# Substitutions in a nanobody against a Burkholderia helix-turn-helix protein

The target was a helix-turn-helix domain-containing protein from Burkholderia.

Target sequence: MEAPFFERTPSERVRVAATWIAANIERHITIAQAATVAAMSERSFARHFSRTFGMPPVDYIARTRLMRARYLLASTELSIKSVARHSGFGSGEHLARTFRRMLGQSPTEYRRRATTEKVAETC

Starting nanobody, numbered sequentially rather than by an antibody scheme: QLQLVESGGGLVQAGGSMRLSCAASRNIFFMEMGWHRQAPGKQRELVAKIFLIWTIYADSVKGRFTISRDNTKNTVYLQMNSLKVEDTAVYYCAAYTLDGSKVYWGQGTQVTVSS

Modelled complex:
């Protein structure tokens, strides 16, 4: 822990935690861990995070995992199981449930549409 | 609400390099940012996207182009190396809301690669 960090504003500290969350997205992340990164109690962290980012930390983690999975599906040939692991879903089943709930389609269907979009129509 | 202003375009010889900049009028930390291009007679196509620390590139530019961002300046960059004549296009900066419901576009900057 470096002295310059404790001199940062609450907003700066929660931004450091948000960056840490993204860098560790494939791991299990607790709010306690993120709060420690921000050098705050969990209650203070949740309050400052919501004020700075407009959403609770748990929602940010969930949205970031979904974005990571979308990026992996669109840009790689990783299996659904590997996409789930690298985006922090833990299992292909959890990833599939989240995709159906949030996007109305399976990860495989999402990838197919992303690949079709890469095959541009000529004018 | 959100304004995007591209700069850095112009004329360059094939094999050369060029860096495009996109200055945003508001904080872009939580936004997905990207570059698209439209060549004469073609549809607008994705070049690169960035969200937080993750990037996507079109196959045609992989290894030659690099997207990056500076959140303290609210600016996104596209470093273009080993330019080819087929890279000639109007390049547009884009910003996407996290839920994907809205896209903000810049006015575009012309890049012309001569042989």
């Amino acid at each position: 822990m470096e002295a310059p960090f404790f001199e940062r504003t609450p907003s700066e500290r929660v931004r450091v935690a948000a960056t840490w969350i993204a860098a560790n997205i494939e791991r299990h992340i607790t709010i306690a861990q993120a709060a420690t990164v921000a050098a705050m109690s969990e209650r203070s962290f949740a309050r400052h995070f919501s004020r700075t980012f407009g959403m609770p930390p748990v929602d940010y983690i969930a949205r970031t995992r979904l974005m990571r999975a979308r990026y992996l599906l669109a840009s790689t040939e990783l299996s659904i199981k590997s996409v789930a692991r690298h985006s922090g879903f833990g299992s292909g089943e959890h990833l599939a449930r989240t995709f159906r709930r949030m996007l109305g389609q399976s990860p495989t269907e999402y990838r197919r549409r992303a690949t079709t979009e890469k095959v541009a129509e000529t004018c | 609400q959100l304004q995007l202003v591209e700069s850095g375009g112009g004329l360059v010889q094939a094999g050369g390099s060029m860096r495009l900049s996109c200055a945003a009028s508001r904080n872009i930390f939580f936004m997905e940012m990207g570059w698209h291009r439209q060549a004469p007679g073609k549809q607008r196509e994705l070049v690169a996207k960035i969200f937080l620390i993750w990037t996507i590139y079109a196959d045609s530019v992989k290894g030659r182009f690099t997207i990056s961002r500076d959140n303290t300046k609210n600016t996104v960059y596209l470093q273009m190396n080993s330019l080819k004549v087929e890279d000639t296009a109007v390049y547009y900066c884009a910003a996407y809301t996290l839920d994907g419901s809205k896209v903000y576009w810049g006015q575009g900057t012309q890049v012309t690669v001569s042989s």

Every verdict on binding came from a predicted interface score, and the structures too were computed rather than measured.

## CDR2 and the target helices

The first candidate carried Ile53Leu in CDR2, where the isoleucine had rested against target Ala22 and Ala23. It was superior by the score and became the working design. Leu53 made no lasting contact itself, but the nanobody shifted: its Glu32 formed a salt bridge with target Arg70 and its Lys49 reached target Tyr71, while its Phe29 left target Ala18 and Phe53. The gain may have come from this repositioning more than from the leucine's own packing.

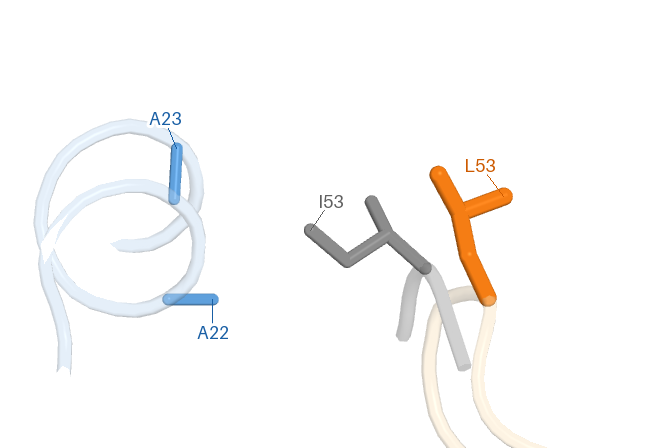
Ile53Leu beside target Ala22 and Ala23, with the old side chain in gray, the new one in orange and target residues in blue. These views use one predicted model apiece and draw its polar contacts as dashes; some don't hold up in repeat predictions, and the text doesn't count them.

Next, Phe51Ser replaced a CDR2 ring that lay against target Met67 and Tyr71. By the score this candidate was far inferior. Ser51 only grazed Met67, the pose moved, and binder Glu32 lost its packing against Met67 and its hydrogen bond to Tyr71. A small polar side chain probably could not cover this hydrophobic stretch of helix.

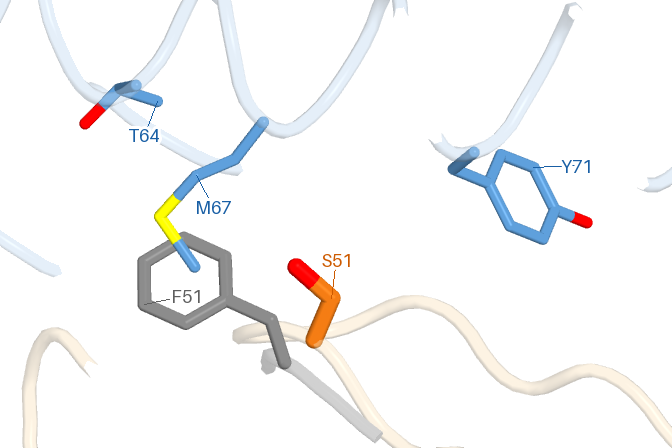
Phe51Ser with target Thr64, Met67 and Tyr71.

Lys49Leu removed a CDR2 lysine that leaned on target Tyr71 and sat near the like charge of target Arg70. The result was far inferior by the score, and the nanobody could not be placed on the target with confidence. Relieving a repulsion might have looked helpful, and the lysine's contacts did not explain so large a loss.

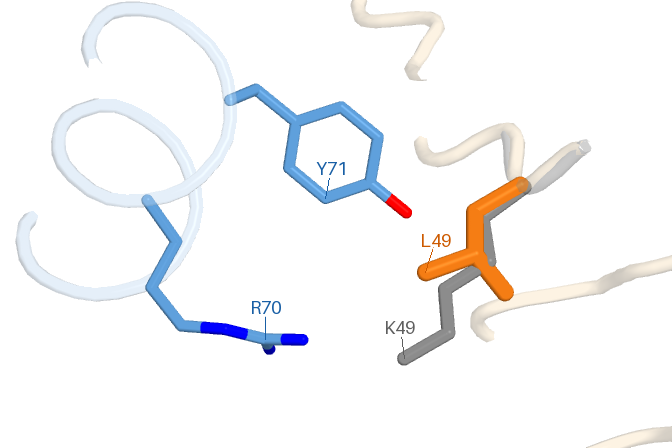
Lys49Leu laid onto the earlier design's pose, with target Arg70 and Tyr71.

Ile50Phe/Ile56Leu changed two CDR2 residues: Ile50 had only brushed target Tyr71, whereas Ile56 had packed against target Tyr71 and Ala74. The pair was about level with the working design by the score and was not kept. In a shifted pose, the backbones of binder Phe50 and Phe51 hydrogen-bonded to Tyr71, and Leu56 extended the old packing to target Ser75. Added contacts thus did not guarantee better predicted binding.

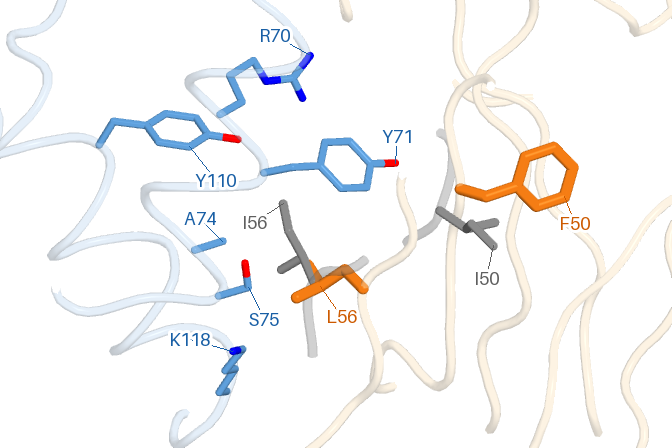
Ile50Phe/Ile56Leu with target Arg70, Tyr71, Ala74, Ser75, Tyr110 and Lys118.

Lys49Thr put a short polar residue in place of the lysine beside target Arg70 and Tyr71. This candidate proved far inferior by the score. Thr49 had no stable contact with the target, although binder Leu46 gained one with target Lys118. Since neither leucine nor threonine could stand in, the lysine's length, its charge or both probably mattered.

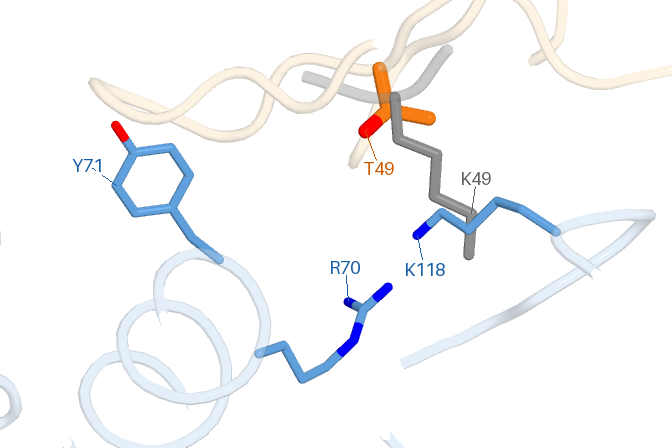
Lys49Thr with target Arg70, Tyr71 and Lys118.

## The surface around target Met67 and Tyr71

Phe51Trp enlarged the binder ring that covered target Met67 and Tyr71. The score rated it superior, and it joined Leu53 in the working design. Trp51 retained that packing and also reached target Thr64, about a helical turn from Met67. The broader indole ring likely covered more of the same helix face without disturbing the pose.

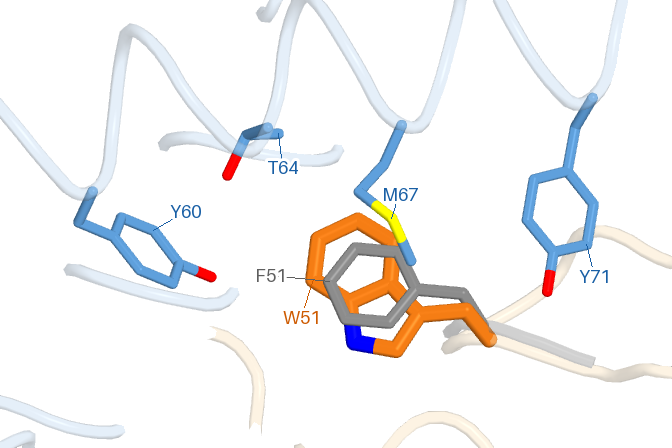
Phe51Trp with target Tyr60, Thr64, Met67 and Tyr71.

Ile56Asn placed an amide where the isoleucine had touched target Tyr71 and Ala74. It was inferior by the score and was set aside. Asn56 stayed against Tyr71 but lost Ala74, and farther away binder Phe30 and Leu98 gave up some packing. Together with the leucine tolerated in the earlier pair, this suggested a preference for a nonpolar side chain here.

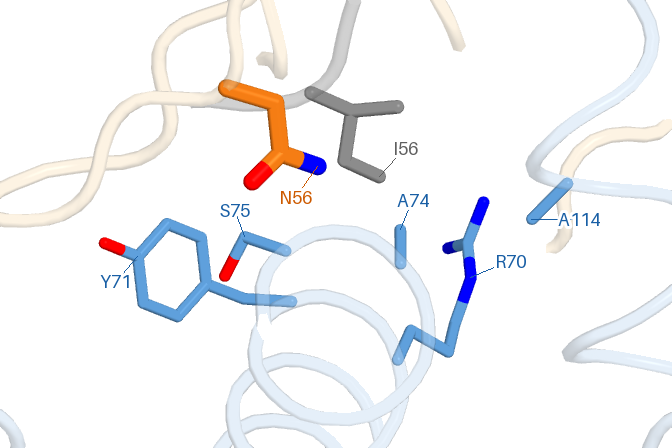
Ile56Asn with target Arg70, Tyr71, Ala74, Ser75 and Ala114.

Trp51Val/Ala58Tyr altered both the tryptophan spanning target Thr64, Met67 and Tyr71 and a CDR2 alanine with no regular partner. The combination was far inferior by the score. Val51 no longer reached Thr64, Tyr58 merely skimmed target Lys118, and binder Glu32 came away from Met67 as the pose changed. Loss of the ring was a plausible cause, given the serine result, but the two substitutions were not tested separately.

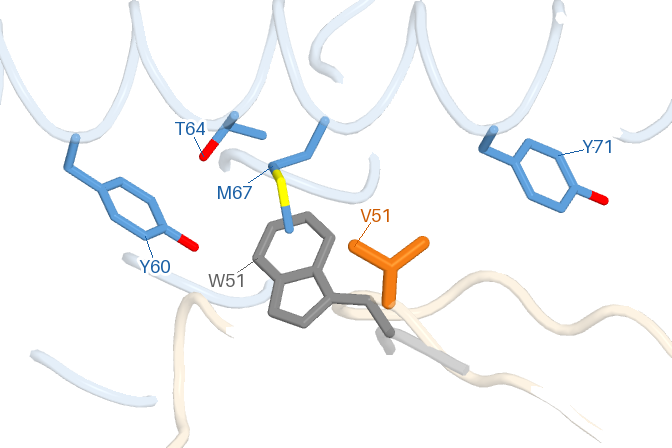
Trp51Val with target Tyr60, Thr64, Met67 and Tyr71.

Thr55Ala trimmed a CDR2 residue in only faint contact with target Tyr71 and Ser75. The score was essentially unchanged, and the working design kept its threonine. Ala55 still brushed Tyr71, though the pose moved. The threonine's hydroxyl group apparently contributed little at this lightly engaged position.

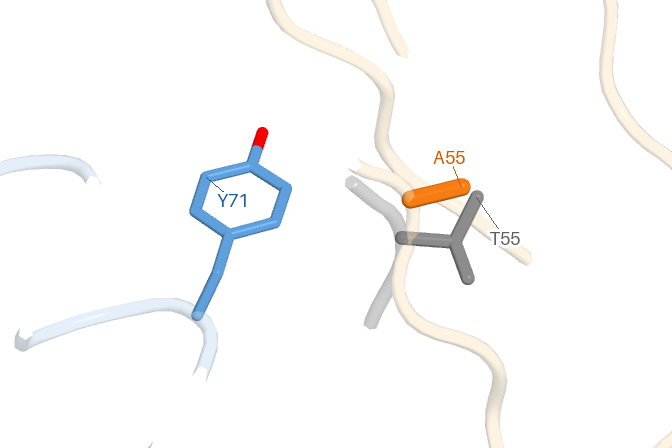
Thr55Ala beside target Tyr71.

Trp51Tyr exchanged the indole lying across target Thr64, Met67 and Tyr71 for a phenol. This candidate was inferior by the score, so Trp51 stayed. Tyr51 touched the same residues and even hydrogen-bonded to Thr64, but the nanobody shifted, with its Phe30 leaving target Arg15 and Ala18 and its Leu98 leaving target Met55. The hydrogen bond seemingly did not make up for a smaller nonpolar surface.

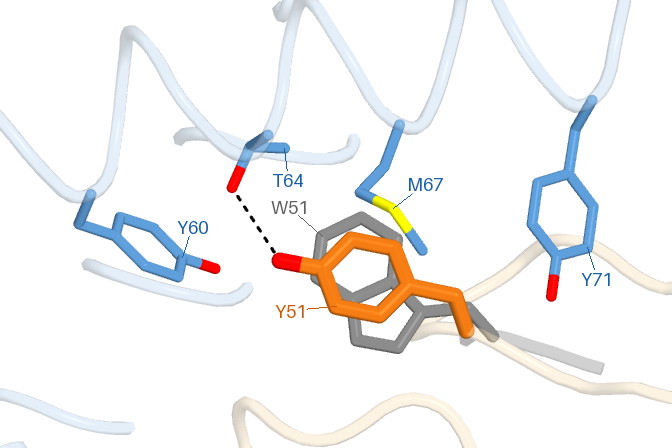
Trp51Tyr with target Tyr60, Thr64, Met67 and Tyr71.

## The CDR1 and CDR3 loops

In CDR1, Phe29Thr replaced a ring that made only glancing contact with target Thr19 in the working design. By the score it was far inferior. Thr29 found no consistent partner, and that small change in contacts did not account for the drop. Phe29 had lain against target Ala18 and Phe53 in several other models, so a single pose may have understated its role.

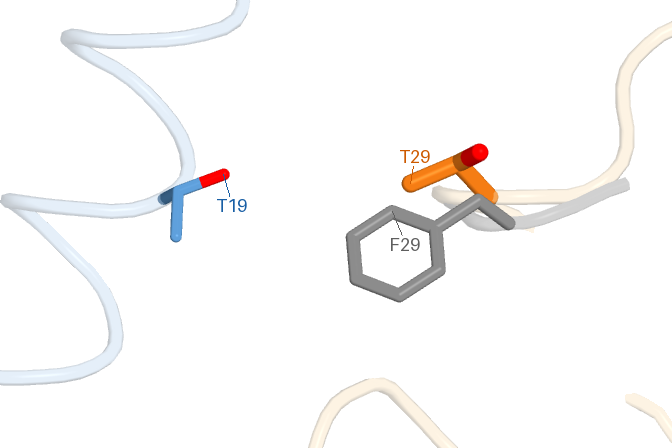
Phe29Thr beside target Thr19.

Trp51Phe/Leu98Phe changed the tryptophan on target Thr64, Met67 and Tyr71 along with a CDR3 leucine that touched target Met55, Tyr60, Arg63 and Met67. The pair was superior by the score and became the working design. Phe51 gave up Thr64, while Phe98 settled against target Arg63, Leu66, Met67 and Met102 and made a backbone hydrogen bond to target Arg70. In the new pose, binder Phe29 returned to target Ala18 and Phe53.

This candidate differed from the earlier Ile53Leu design only by Leu98Phe, yet it outranked the tryptophan design that had displaced that one. The comparison pointed to Phe98 as the source of the gain, probably because its ring suited the target's leucine and methionine side chains.

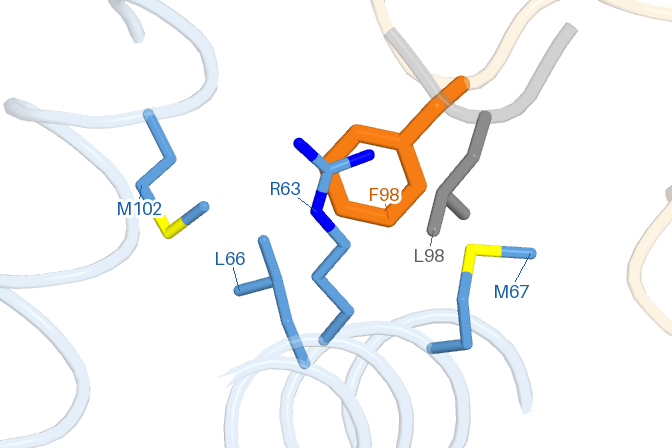
Leu98Phe with the old binder laid onto the new pose, showing target Arg63, Leu66, Met67 and Met102.

Phe29Gln put a flexible polar side chain where the ring now rested on target Ala18 and Phe53. The score placed it far inferior to the working design. Gln29 only grazed target Arg15 and Thr19, and the shifted nanobody lost contacts with target Glu117 and Lys118. Both polar replacements at position 29 had fared badly, consistent with a need for a large hydrophobic group.

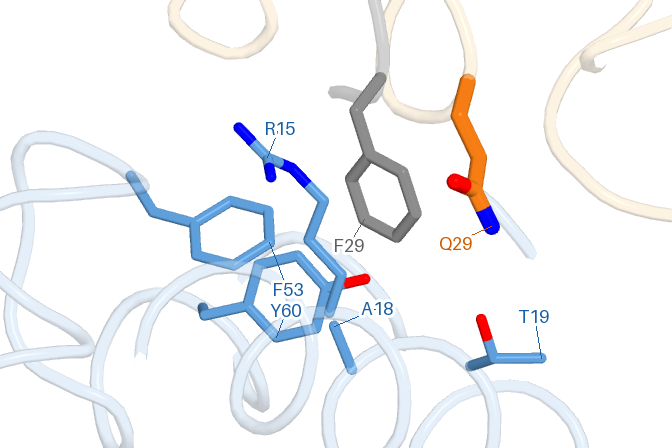
Phe29Gln with target Arg15, Ala18, Thr19, Phe53 and Tyr60.

## Charged and aromatic contacts of CDR1 and CDR2

Lys49Ile replaced a lysine that, in the current pose, formed a salt bridge with target Glu117. The candidate was far inferior by the score and yielded no reliable model of the complex. Isoleucine could not pair with a carboxylate, but leucine and threonine had also fared badly before this bridge appeared. The bridge was therefore at most part of the reason that lysine was preferred.

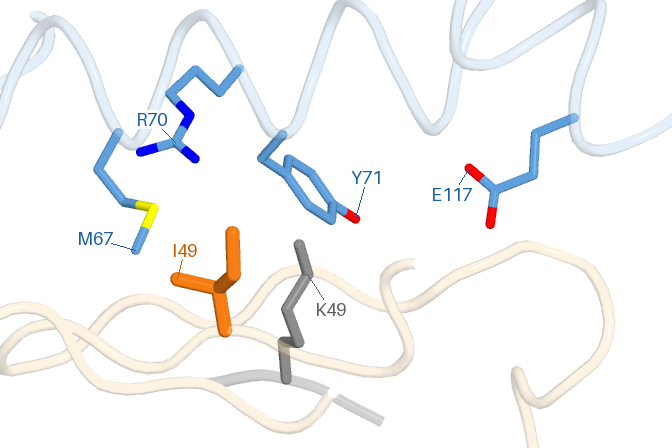
Lys49Ile with target Met67, Arg70, Tyr71 and Glu117.

Phe30Ala removed a CDR1 ring lodged against target Met55, Tyr60 and Arg63. It was inferior by the score, a milder loss than those at position 29. Ala30 touched target Phe53 instead, and as the pose moved, binder Phe98 lost target Leu66 and binder Asp59 lost its backbone hydrogen bond with target Lys118. The ring probably helped hold the orientation that allowed those contacts.

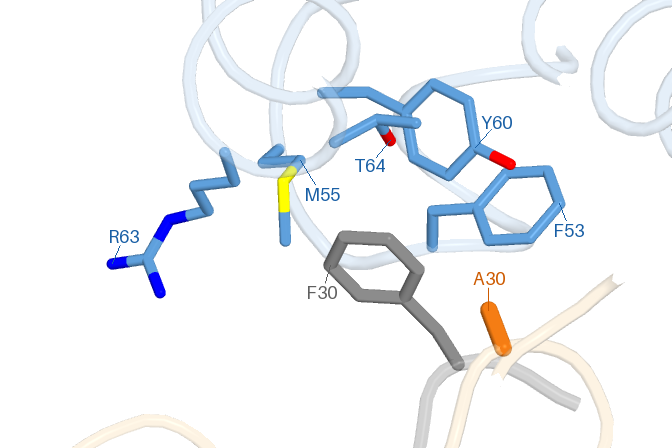
Phe30Ala with target Phe53, Met55, Tyr60, Arg63 and Thr64.

Glu32Ile changed a CDR1 glutamate that packed against target Met67 and Tyr71 and hydrogen-bonded to that tyrosine. This substitution was far inferior by the score, and no trustworthy pose emerged. Although its neighbours on the target were largely hydrophobic, the position likely needed a hydrogen-bonding side chain, which isoleucine lacked.

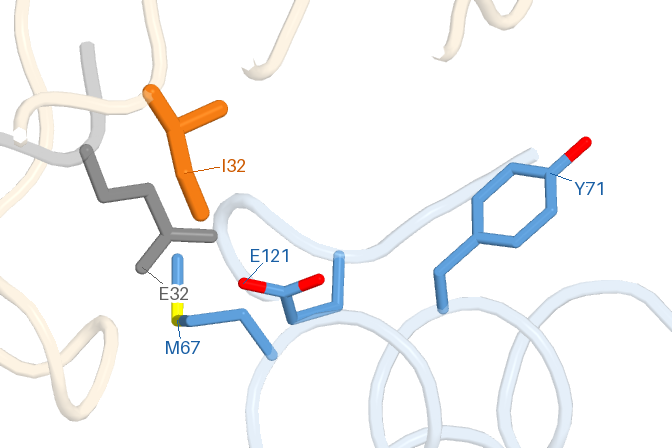
Glu32Ile with target Met67, Tyr71 and Glu121.

## The interface as a whole

The best design overall carried Ile53Leu/Leu98Phe, with position 51 back at its starting phenylalanine. It was far superior to the start by the score, and its interface was predicted with confidence.

Final sequence: QLQLVESGGGLVQAGGSMRLSCAASRNIFFMEMGWHRQAPGKQRELVAKIFLLWTIYADSVKGRFTISRDNTKNTVYLQMNSLKVEDTAVYYCAAYTFDGSKVYWGQGTQVTVSS

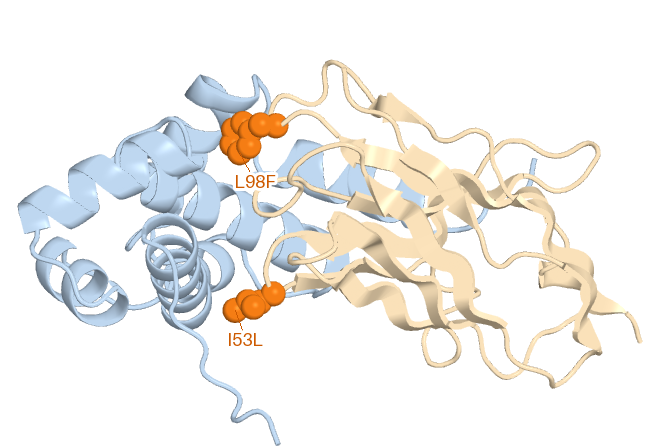
The whole final complex, with the target in pale blue, the binder in pale orange and the side chains that differ from the start as orange spheres.

The predictions favored aromatic coverage of the target helix running through Tyr60, Met67 and Tyr71. On the binder, that meant Phe98 against target Leu66, Met67 and Met102, Phe30 beside target Tyr60, and a ring at position 51. Tryptophan was the best residue there alongside Leu98, but it was never tried with Phe98. Binder Trp54 lay between target Ala22 and Tyr71 in both the starting and final models, although no substitution tested it.

Around this core, the predictions favored binder Phe29 against target Ala18 and Phe53, leucine over isoleucine at binder position 53, and a nonpolar residue at 56, while position 55 tolerated alanine. They also favored two charged binder residues: Glu32, hydrogen-bonded to target Tyr71, and Lys49, paired with target Glu117 in the final model. The changes to avoid, by these predictions, were trading those charges for shorter or nonpolar side chains and replacing the rings at binder positions 29, 30 and 51 with small or polar nonaromatic residues.